# Mutating a minibinder against a Parcubacteria FAD-dependent oxidoreductase

Target, an FAD-dependent oxidoreductase from the Parcubacteria group: MPHYTFALKEKKEVARETMAFVFEYGNQEFSFRPGQFVDVTLENPKYKDDQGITRAFSIASSPLDNYLMVATRLTDSAMKKSLAELELGRLVHVDGPLGSFKLHTDKSVPAVMLTGGIGITPFRSIVKDATEQNSEQKLLLIYSNRAPEDAAFVADLEEWRAYNANFNFVTRWTKEDGRIDEKFLKQHIKNLAAPIYYVAGPPGMVAGTTQLLIEIGVKEDNIRFEEFAGY

Starting binder: MTDEEIEQELMTVIRELERILKSLKRVPDDPEMRFFDIIQFRQVKKRFAKVKPMASNPEHLEMVREIEELMEQIRELIK

Predicted starting complex, target first:
């Protein structure tokens, strides 16, 4: 498996308790497909605990970007604290790309992407790449968060919706309106049998959303998923 | 597919099976998670079936053996 060492170029808060980290490739070439992830291992982390110094992060940048972006919710784990305090210019070890999570190849079949929280990261990569490639594939993102301040990258999504007539997204604020339900799906998806569905996020969210899709008649073979660990 | 691409696909299958196995052991009495783990396992099996015939070098074949052991362990837990 390929191994890289990249320098931290930028870090920024992108939602409540959520940071994005931008790493430079330097003179190295790194190739990936949208939806893939990497393992990031810290070099000499400031903090240590029993949960290790390596985490898997879905790639949030596009393959055409000259940098690697990941984003994560900040937690009290030593790895997450050390990453949040990592000085610009410091190196991290990156192994990958890995993962089977990607858009289907038949562009005549629409994609519906369902996510919340940091589960947005593989979809950010997918949507940015599709927009840059002038893809004609129909893409709908259903982006569920507790409140607007929890939703990373909404400004980017708005920009890409304006550029890309084949991309649309809708938000669901669960504090106010509750979880995604059958009524909401039918409001935004004209033919539930037509798309392939992509679900990414915490295990409970992925399991619940997958169960909902099957209950309303979506075929299991038309559902793809990726779960994220919370630590 | 190149040897490196085959290796990456095999490693991805291993990672997915390890995640499924860990989930089944950690939350054995959660019907929603168990249902999801079974669906995920079926999809990973399909992806493995596509890449397995491409495995030819000793490193690939060792990964295939590891995958089959993981699949057996998962199968025992979902019986």
């Amino acid at each position: 498996m390929p191994h890289y060492t990249f320098a931290l170029k930028e870090k920024k808060e992108v939602a409540r308790e959520t940071m994005a980290f931008v790493f430079e490739y330097g003179n190295q070439e790194f190739s990936f497909r949208p939806g893939q992830f990497v393992d990031v291992t810290l070099e000499n982390p400031k903090y240590k605990d029993d949960q290790g110094i390596t985490r898997a992060f879905s790639i949030a940048s596009s393959p055409l970007d000259n940098y690697l972006m990941v984003a994560t919710r900040l937690t009290d784990s030593a790895m997450k604290k050390s990453l949040a305090e990592l000085e610009l210019g410091r190196l991290v070890h990156v192994d990958g790309p890995l993962g089977s999570f990607k858009l289907h190849t038949d562009k005549s079949v629409p994609a519906v992407m369902l996510t919340g929280g940091i589960g947005i990261t593989p979809f950010r990569s997918i949507v940015k790449d599709a927009t840059e490639q002038n893809s004609e594939q129909k893409l709908l993102l259903i982006y569920s968060n507790r409140a607007p301040e929890d939703a990373a990258f909404v400004a980017d999504l708005e920009e890409w919706r304006a550029y890309n007539a084949n991309f649309n997204f809708v938000t669901r604020w669960t504090k106010e309106d509750g979880r995604i339900d059958e009524k909401f799906l039918k409001q935004h998806i004209k033919n539930l049998a037509a798309p392939i569905y992509y679900v990414a996020g915490p295990p409970g969210m992925v399991a619940g959303t997958t169960q909902l899709l099957i209950e309303i008649g979506v075929k299991e073979d038309n559902i793809r998923f990726e779960e994220f660990a919370g630590y | 597919m190149t040897d490196e691409e085959i290796e990456q696909e095999l490693m991805t299958v291993i990672r997915e099976l390890e995640r499924i196995l860990k989930s089944l052991k950690r939350v054995p009495d959660d019907p929603e998670m168990r249902f999801f783990d079974i669906i995920q396992f079926r999809q990973v099996k399909k992806r493995f079936a596509k890449v397995k015939p491409m495995a030819s070098n000793p490193e690939h074949l060792e990964m295939v053996r590891e995958i089959e052991e993981l699949m057996e362990q998962i199968r025992e837990l979902i019986k």

All structures and binding effects here, however plausible, are computed rather than measured.

## E4W

Binder E4, in helix 1, only grazes target P2. The prediction for E4W is essentially no change in binding. The tryptophan rests on P2, but this peripheral contact seems to add little, so the starting design remains the template.

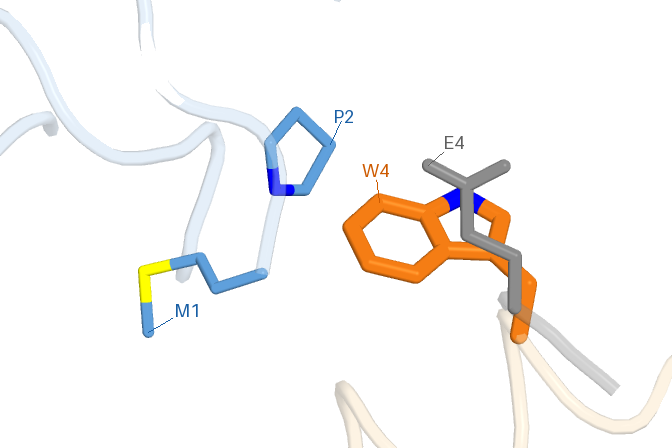
E4W near target M1 and P2, with the old side chain gray, the new one orange and target residues blue. The close-ups each come from a single predicted structure, whose polar contacts are dashed; the description keeps to bonds found in a majority of the models.

## R19K+M33A

Binder R19 forms a salt bridge with target E227, and M33, in helix 2, leans on target P203. Upon R19K+M33A, the complex is predicted to form far less readily. No reliable pose emerges. Lysine keeps the charge while alanine gives up most of a hydrophobic side chain, but their effects can't be separated.

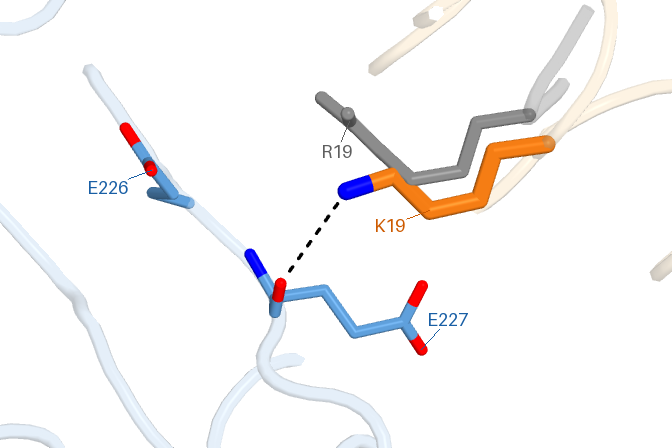
R19K beside target E226 and E227.

## F36E+Q40W

Binder F36 sits against target V206, A207, T210 and F225, and Q40 also touches F225. F36E+Q40W is predicted to disfavor complex formation strongly. The mutant has no dependable pose. A carboxylate on this largely nonpolar patch is probably costly, and tryptophan may crowd F225.

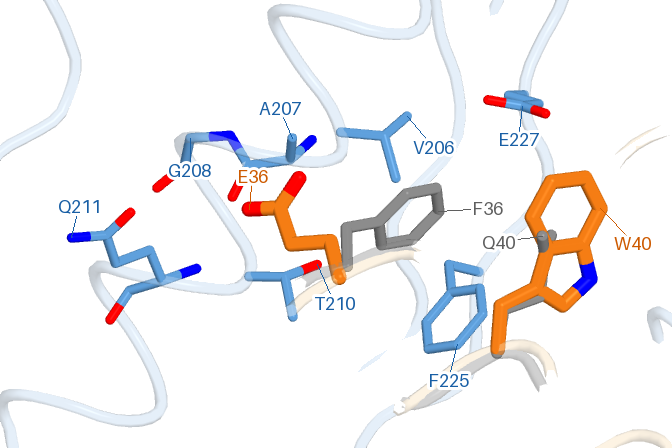
F36E+Q40W overlaid on the template's pose, near target V206, A207, T210 and F225.

## Q8V+M11I+R15N

In helix 1, Q8 brushes target P2, P97 and L98, and M11 brushes L98. Binder R15 lies on target F37 and pairs with D39. As a result of Q8V+M11I+R15N, much predicted affinity is lost, and the binder's placement becomes uncertain. I suspect the missing salt bridge, though any of the three mutations could contribute.

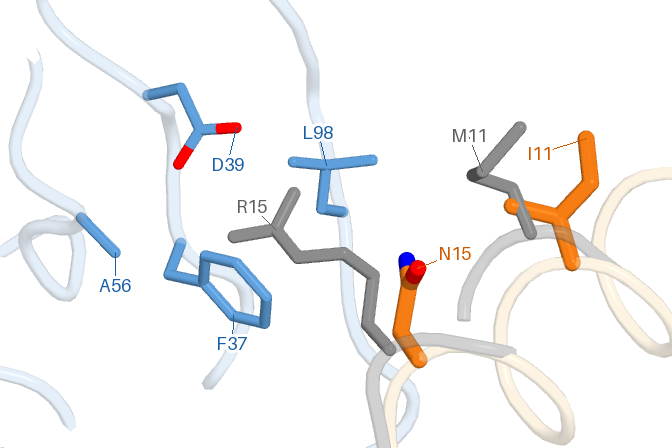
R15N and M11I near target F37, D39 and L98.

## T12A+R15M

Binder T12 hydrogen-bonds to the backbone of target G99, while R15 engages target F37 and D39. T12A+R15M gives a much worse predicted binder, with no convincing pose. Neither new side chain can make its predecessor's polar interaction, which may leave helix 1 poorly anchored.

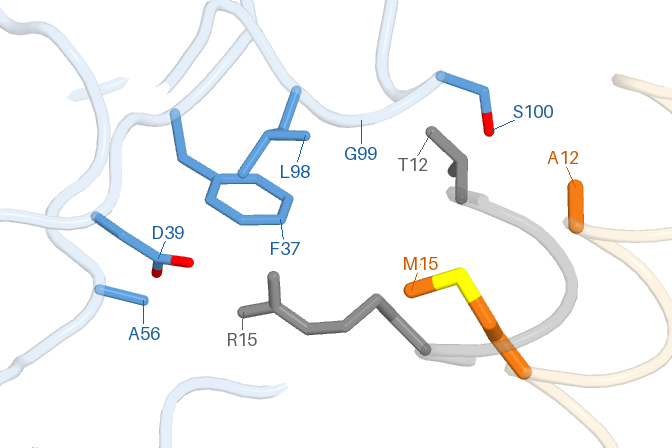
R15M and T12A near target F37, D39 and G99.

## Q40N

Binder Q40, in helix 2, rests against target F225. Upon Q40N, the modelled complex forms more readily. Asparagine keeps that contact, and binder F36 now reaches target E227 too. The shorter amide may let the helix settle more snugly. This mutant becomes the template.

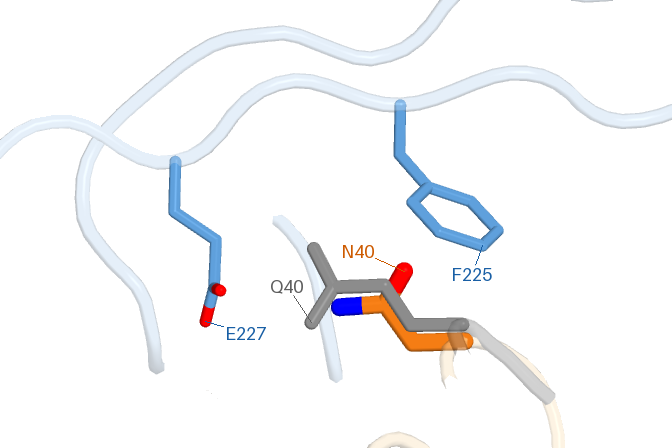
Q40N beside target F225 and E227.

## F35R+D37Y+E59L

Binder F35 touches target Q211 and I214, whereas D37 and the helix 3 residue E59 have no lasting target contact. F35R+D37Y+E59L is predicted to favor complex formation, and all three mutations join the template.

R35 retains only the I214 contact, Y37 lies against target E227 and hydrogen-bonds to it, and L59 stays off the interface. Binder E32 and M33 also pick up target Q211 and A207, respectively. Replacing an acid with a hydrogen-bond donor near E227 is an attractive explanation, but no single mutation can take the credit.

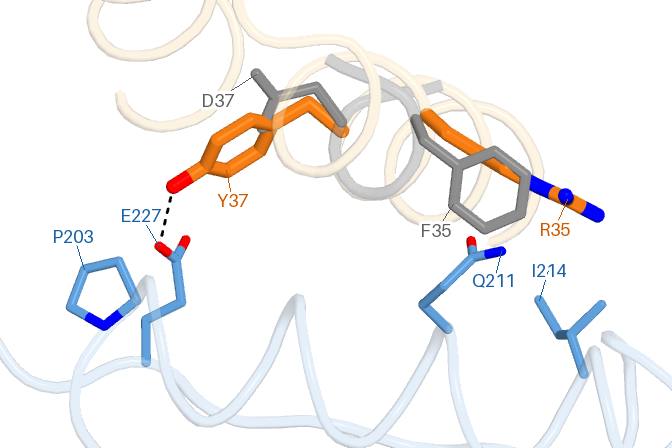
F35R and D37Y near target Q211, I214 and E227.

## R15M

Binder R15 still covers target F37 and bridges to D39. As a result of R15M alone, predicted affinity drops sharply. Methionine touches F37 and L98 but offers D39 no charge. The extra nonpolar contact apparently can't replace the salt bridge, which fits both earlier mutants lacking R15.

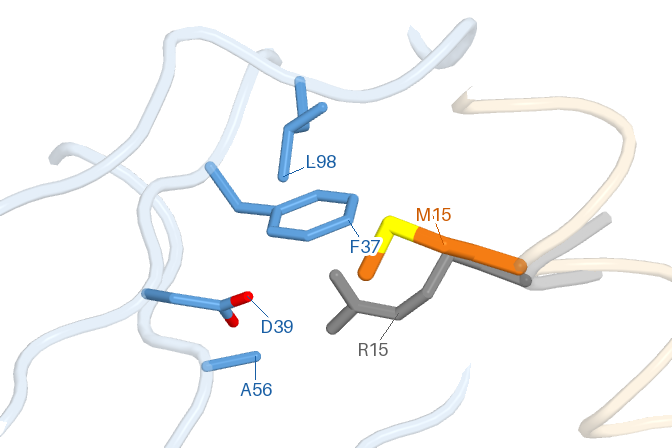
R15M among target F37, D39, A56 and L98.

## F36Y

Binder F36 occupies the patch formed by target V206, A207, T210 and F225. F36Y yields no real change in predicted binding. Tyrosine hydrogen-bonds to target E227 but loses T210, and binder M33 slips off A207. Gains and losses may cancel, and the template keeps F36.

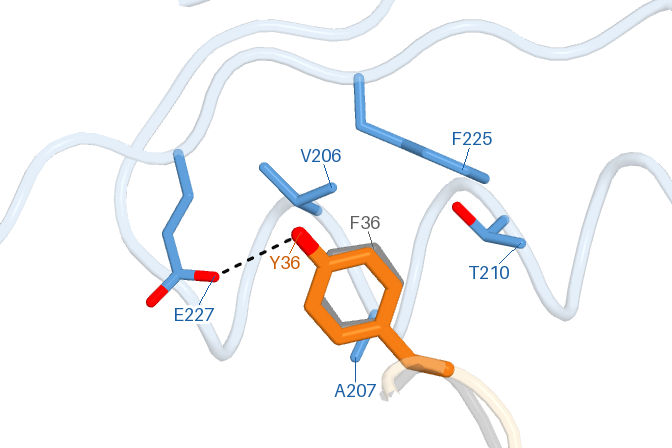
F36Y with target V206, A207, T210, F225 and E227.

## Q8F

Binder Q8 lightly touches target P2, G96, P97 and L98. Upon Q8F, the complex is expected to form less readily. The ring packs against L98, but binder E7 and T12 lose their hydrogen bonds to the target backbone at M1 and G99, and binder E9 loses a salt bridge to target R33. The added bulk probably displaces helix 1.

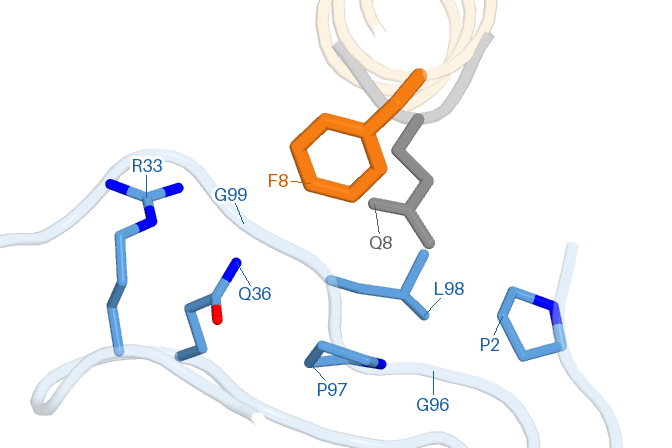
Q8F near target P2, R33, P97, L98 and G99.

## M33H

Binder M33 spans target P203 and A207. M33H likely disfavors complex formation in the model. Histidine keeps only A207, and new contacts elsewhere (binder Q8 with target P2, binder S23 with target E227) don't compensate. A polar ring may suit this nonpolar spot poorly.

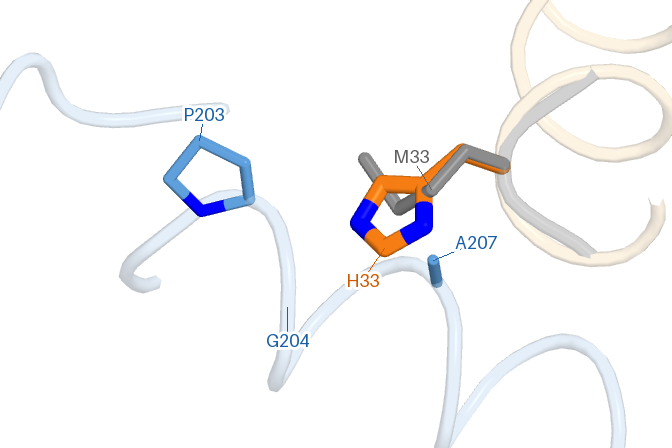
M33H beside target P203, G204 and A207.

## K46H

Binder K46, in helix 2, forms a salt bridge with target D221. As a result of K46H, predicted affinity is neither gained nor lost. Histidine makes no persistent target contact, and binder R35 leaves target I214. The bridge seems dispensable, as exposed ion pairs often are, but the template retains K46.

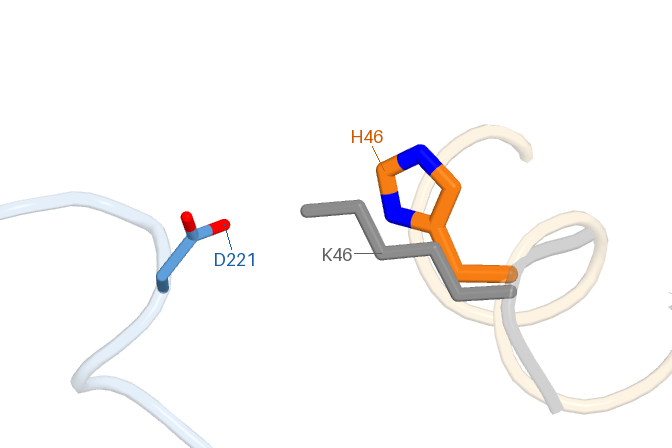
K46H near target D221.

## M33E

Back at binder M33, the contacts are target P203 and A207. M33E makes a worse binder by prediction. Glutamate only skims P203, G204 and A207, and binder R35 loses target I214. Together with histidine, this suggests that the site prefers a hydrophobic side chain.

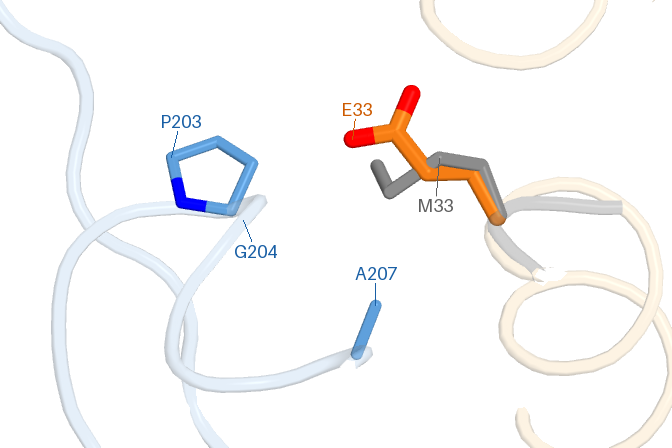
M33E beside target P203, G204 and A207.

## M11I+F36Y

Binder M11 rests on target L98, and F36 on target V206, A207, T210 and F225. Upon M11I+F36Y, the predicted complex forms more readily, making this mutant the template.

I11 touches both target M1 and L98. Binder Q8 now packs against target P2 and L98 and hydrogen-bonds to the P97 backbone. Y36 again trades T210 for a hydrogen bond to E227, and binder M33 loses A207. Since F36Y alone is neutral, the gain probably comes from isoleucine seating helix 1 better, although it may depend on having Y36 too.

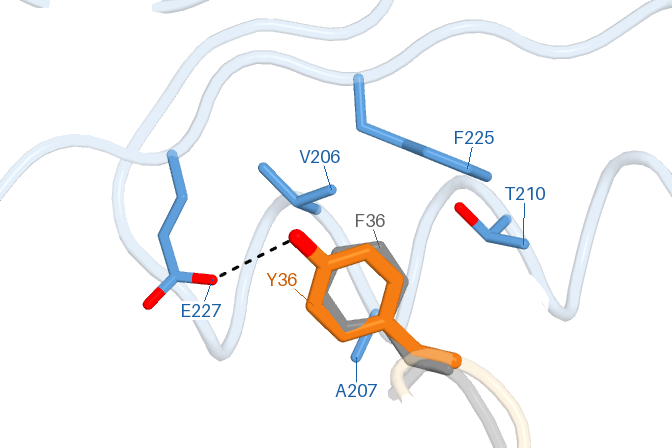
F36Y, from M11I+F36Y, with target V206, A207, F225 and E227.

## R19Q

Binder R19 lies along target E227 and forms a salt bridge with it. R19Q likely leaves complex formation unaffected, by prediction. Glutamine hydrogen-bonds to E227 instead. A neutral donor seems sufficient, perhaps because binder Y36 and Y37 also engage that carboxylate. The template is unchanged.

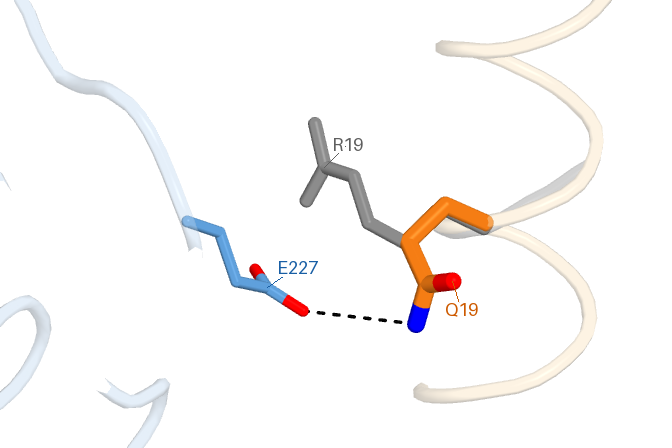
R19Q beside target E227.

## Y37W

Binder Y37 both packs against target E227 and hydrogen-bonds to it. As a result of Y37W, a great deal of computed affinity is lost. Tryptophan finds no stable contact, and other hydrogen bonds disappear: binder E16 to target S100, Y36 to target E227, and Q43 to the target E220 backbone. Such widespread losses suggest that the larger ring disturbs the whole fit.

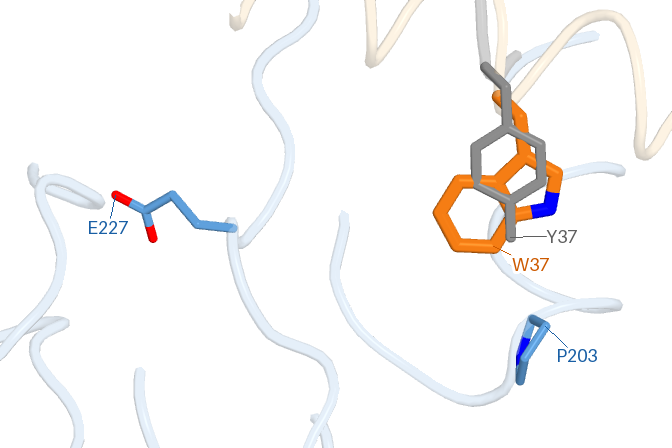
Y37W near target P203 and E227.

## R19Q+M63L

Binder R19 pairs with target E227, while M63, in helix 3, has no regular target contact. R19Q+M63L brings no appreciable change in predicted binding. Q19 touches and hydrogen-bonds to E227, and L63 stays off the interface. The charge at binder position 19 again looks optional, and neither mutation is kept.

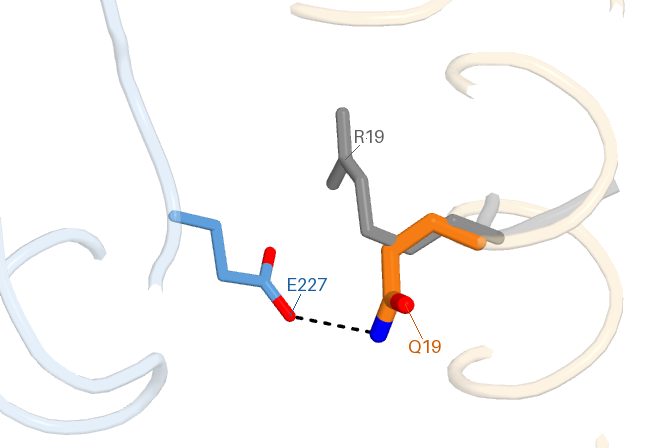
R19Q, from R19Q+M63L, beside target E227.

## E4L+I14V+M33I

In the template, binder E4 touches target P2, I14 has no consistent target contact, and M33 touches target P203. Upon E4L+I14V+M33I, the modelled complex forms about as readily. L4 keeps P2, V14 remains out of contact, and I33 shifts to target A207. Isoleucine plausibly preserves the hydrophobic character that histidine and glutamate lack. The template stays as it is.

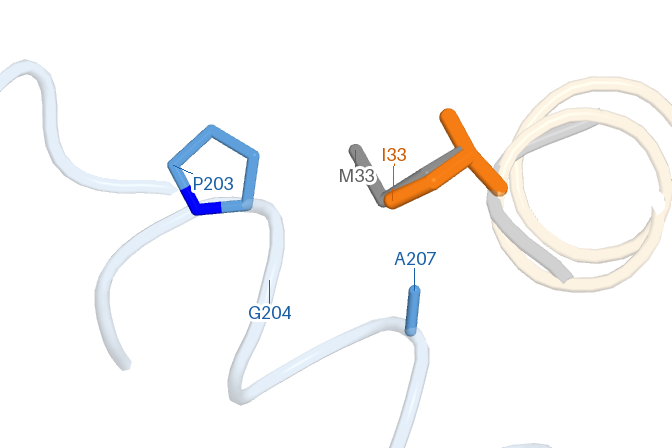
M33I beside target P203, G204 and A207.

## What this target wants from a binder

The best design carries M11I+F35R+F36Y+D37Y+Q40N+E59L. It is predicted to bind far better than the starting design, with a confidently modelled interface.

Final binder: MTDEEIEQELITVIRELERILKSLKRVPDDPEMRRYYIINFRQVKKRFAKVKPMASNPLHLEMVREIEELMEQIRELIK

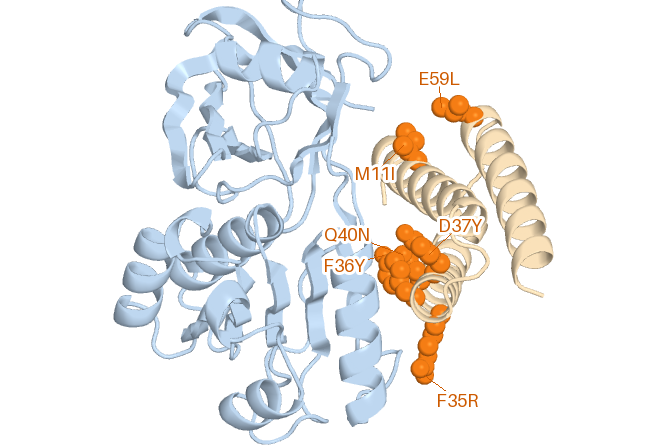
The final complex, with the target pale blue, the binder pale orange and side chains that differ from the start as orange spheres.

On binder helix 1, the predictions favor arginine at 15, lying over target F37 and paired with D39. They also favor isoleucine at 11 against target M1 and L98, at least alongside Y36. Binder Q8 and T12 supply hydrogen bonds to the target backbone at P97 and G99, though T12 is never tested alone.

On helix 2, they favor phenylalanine or tyrosine at 36 over target V206, A207 and F225, the compact asparagine at 40, and a hydrophobic methionine or isoleucine at 33. Target E227 appears to welcome hydrogen-bond donors, with tyrosine preferred at binder position 37 and either arginine or glutamine accepted at 19. Binder positions 4 and 46 look tolerant, while the individual value of R35 and L59 is unresolved.

The predictions argue against removing the charge at binder position 15, placing histidine or glutamate at 33, introducing phenylalanine at 8 or tryptophan at 37, and combining glutamate at 36 with tryptophan at 40.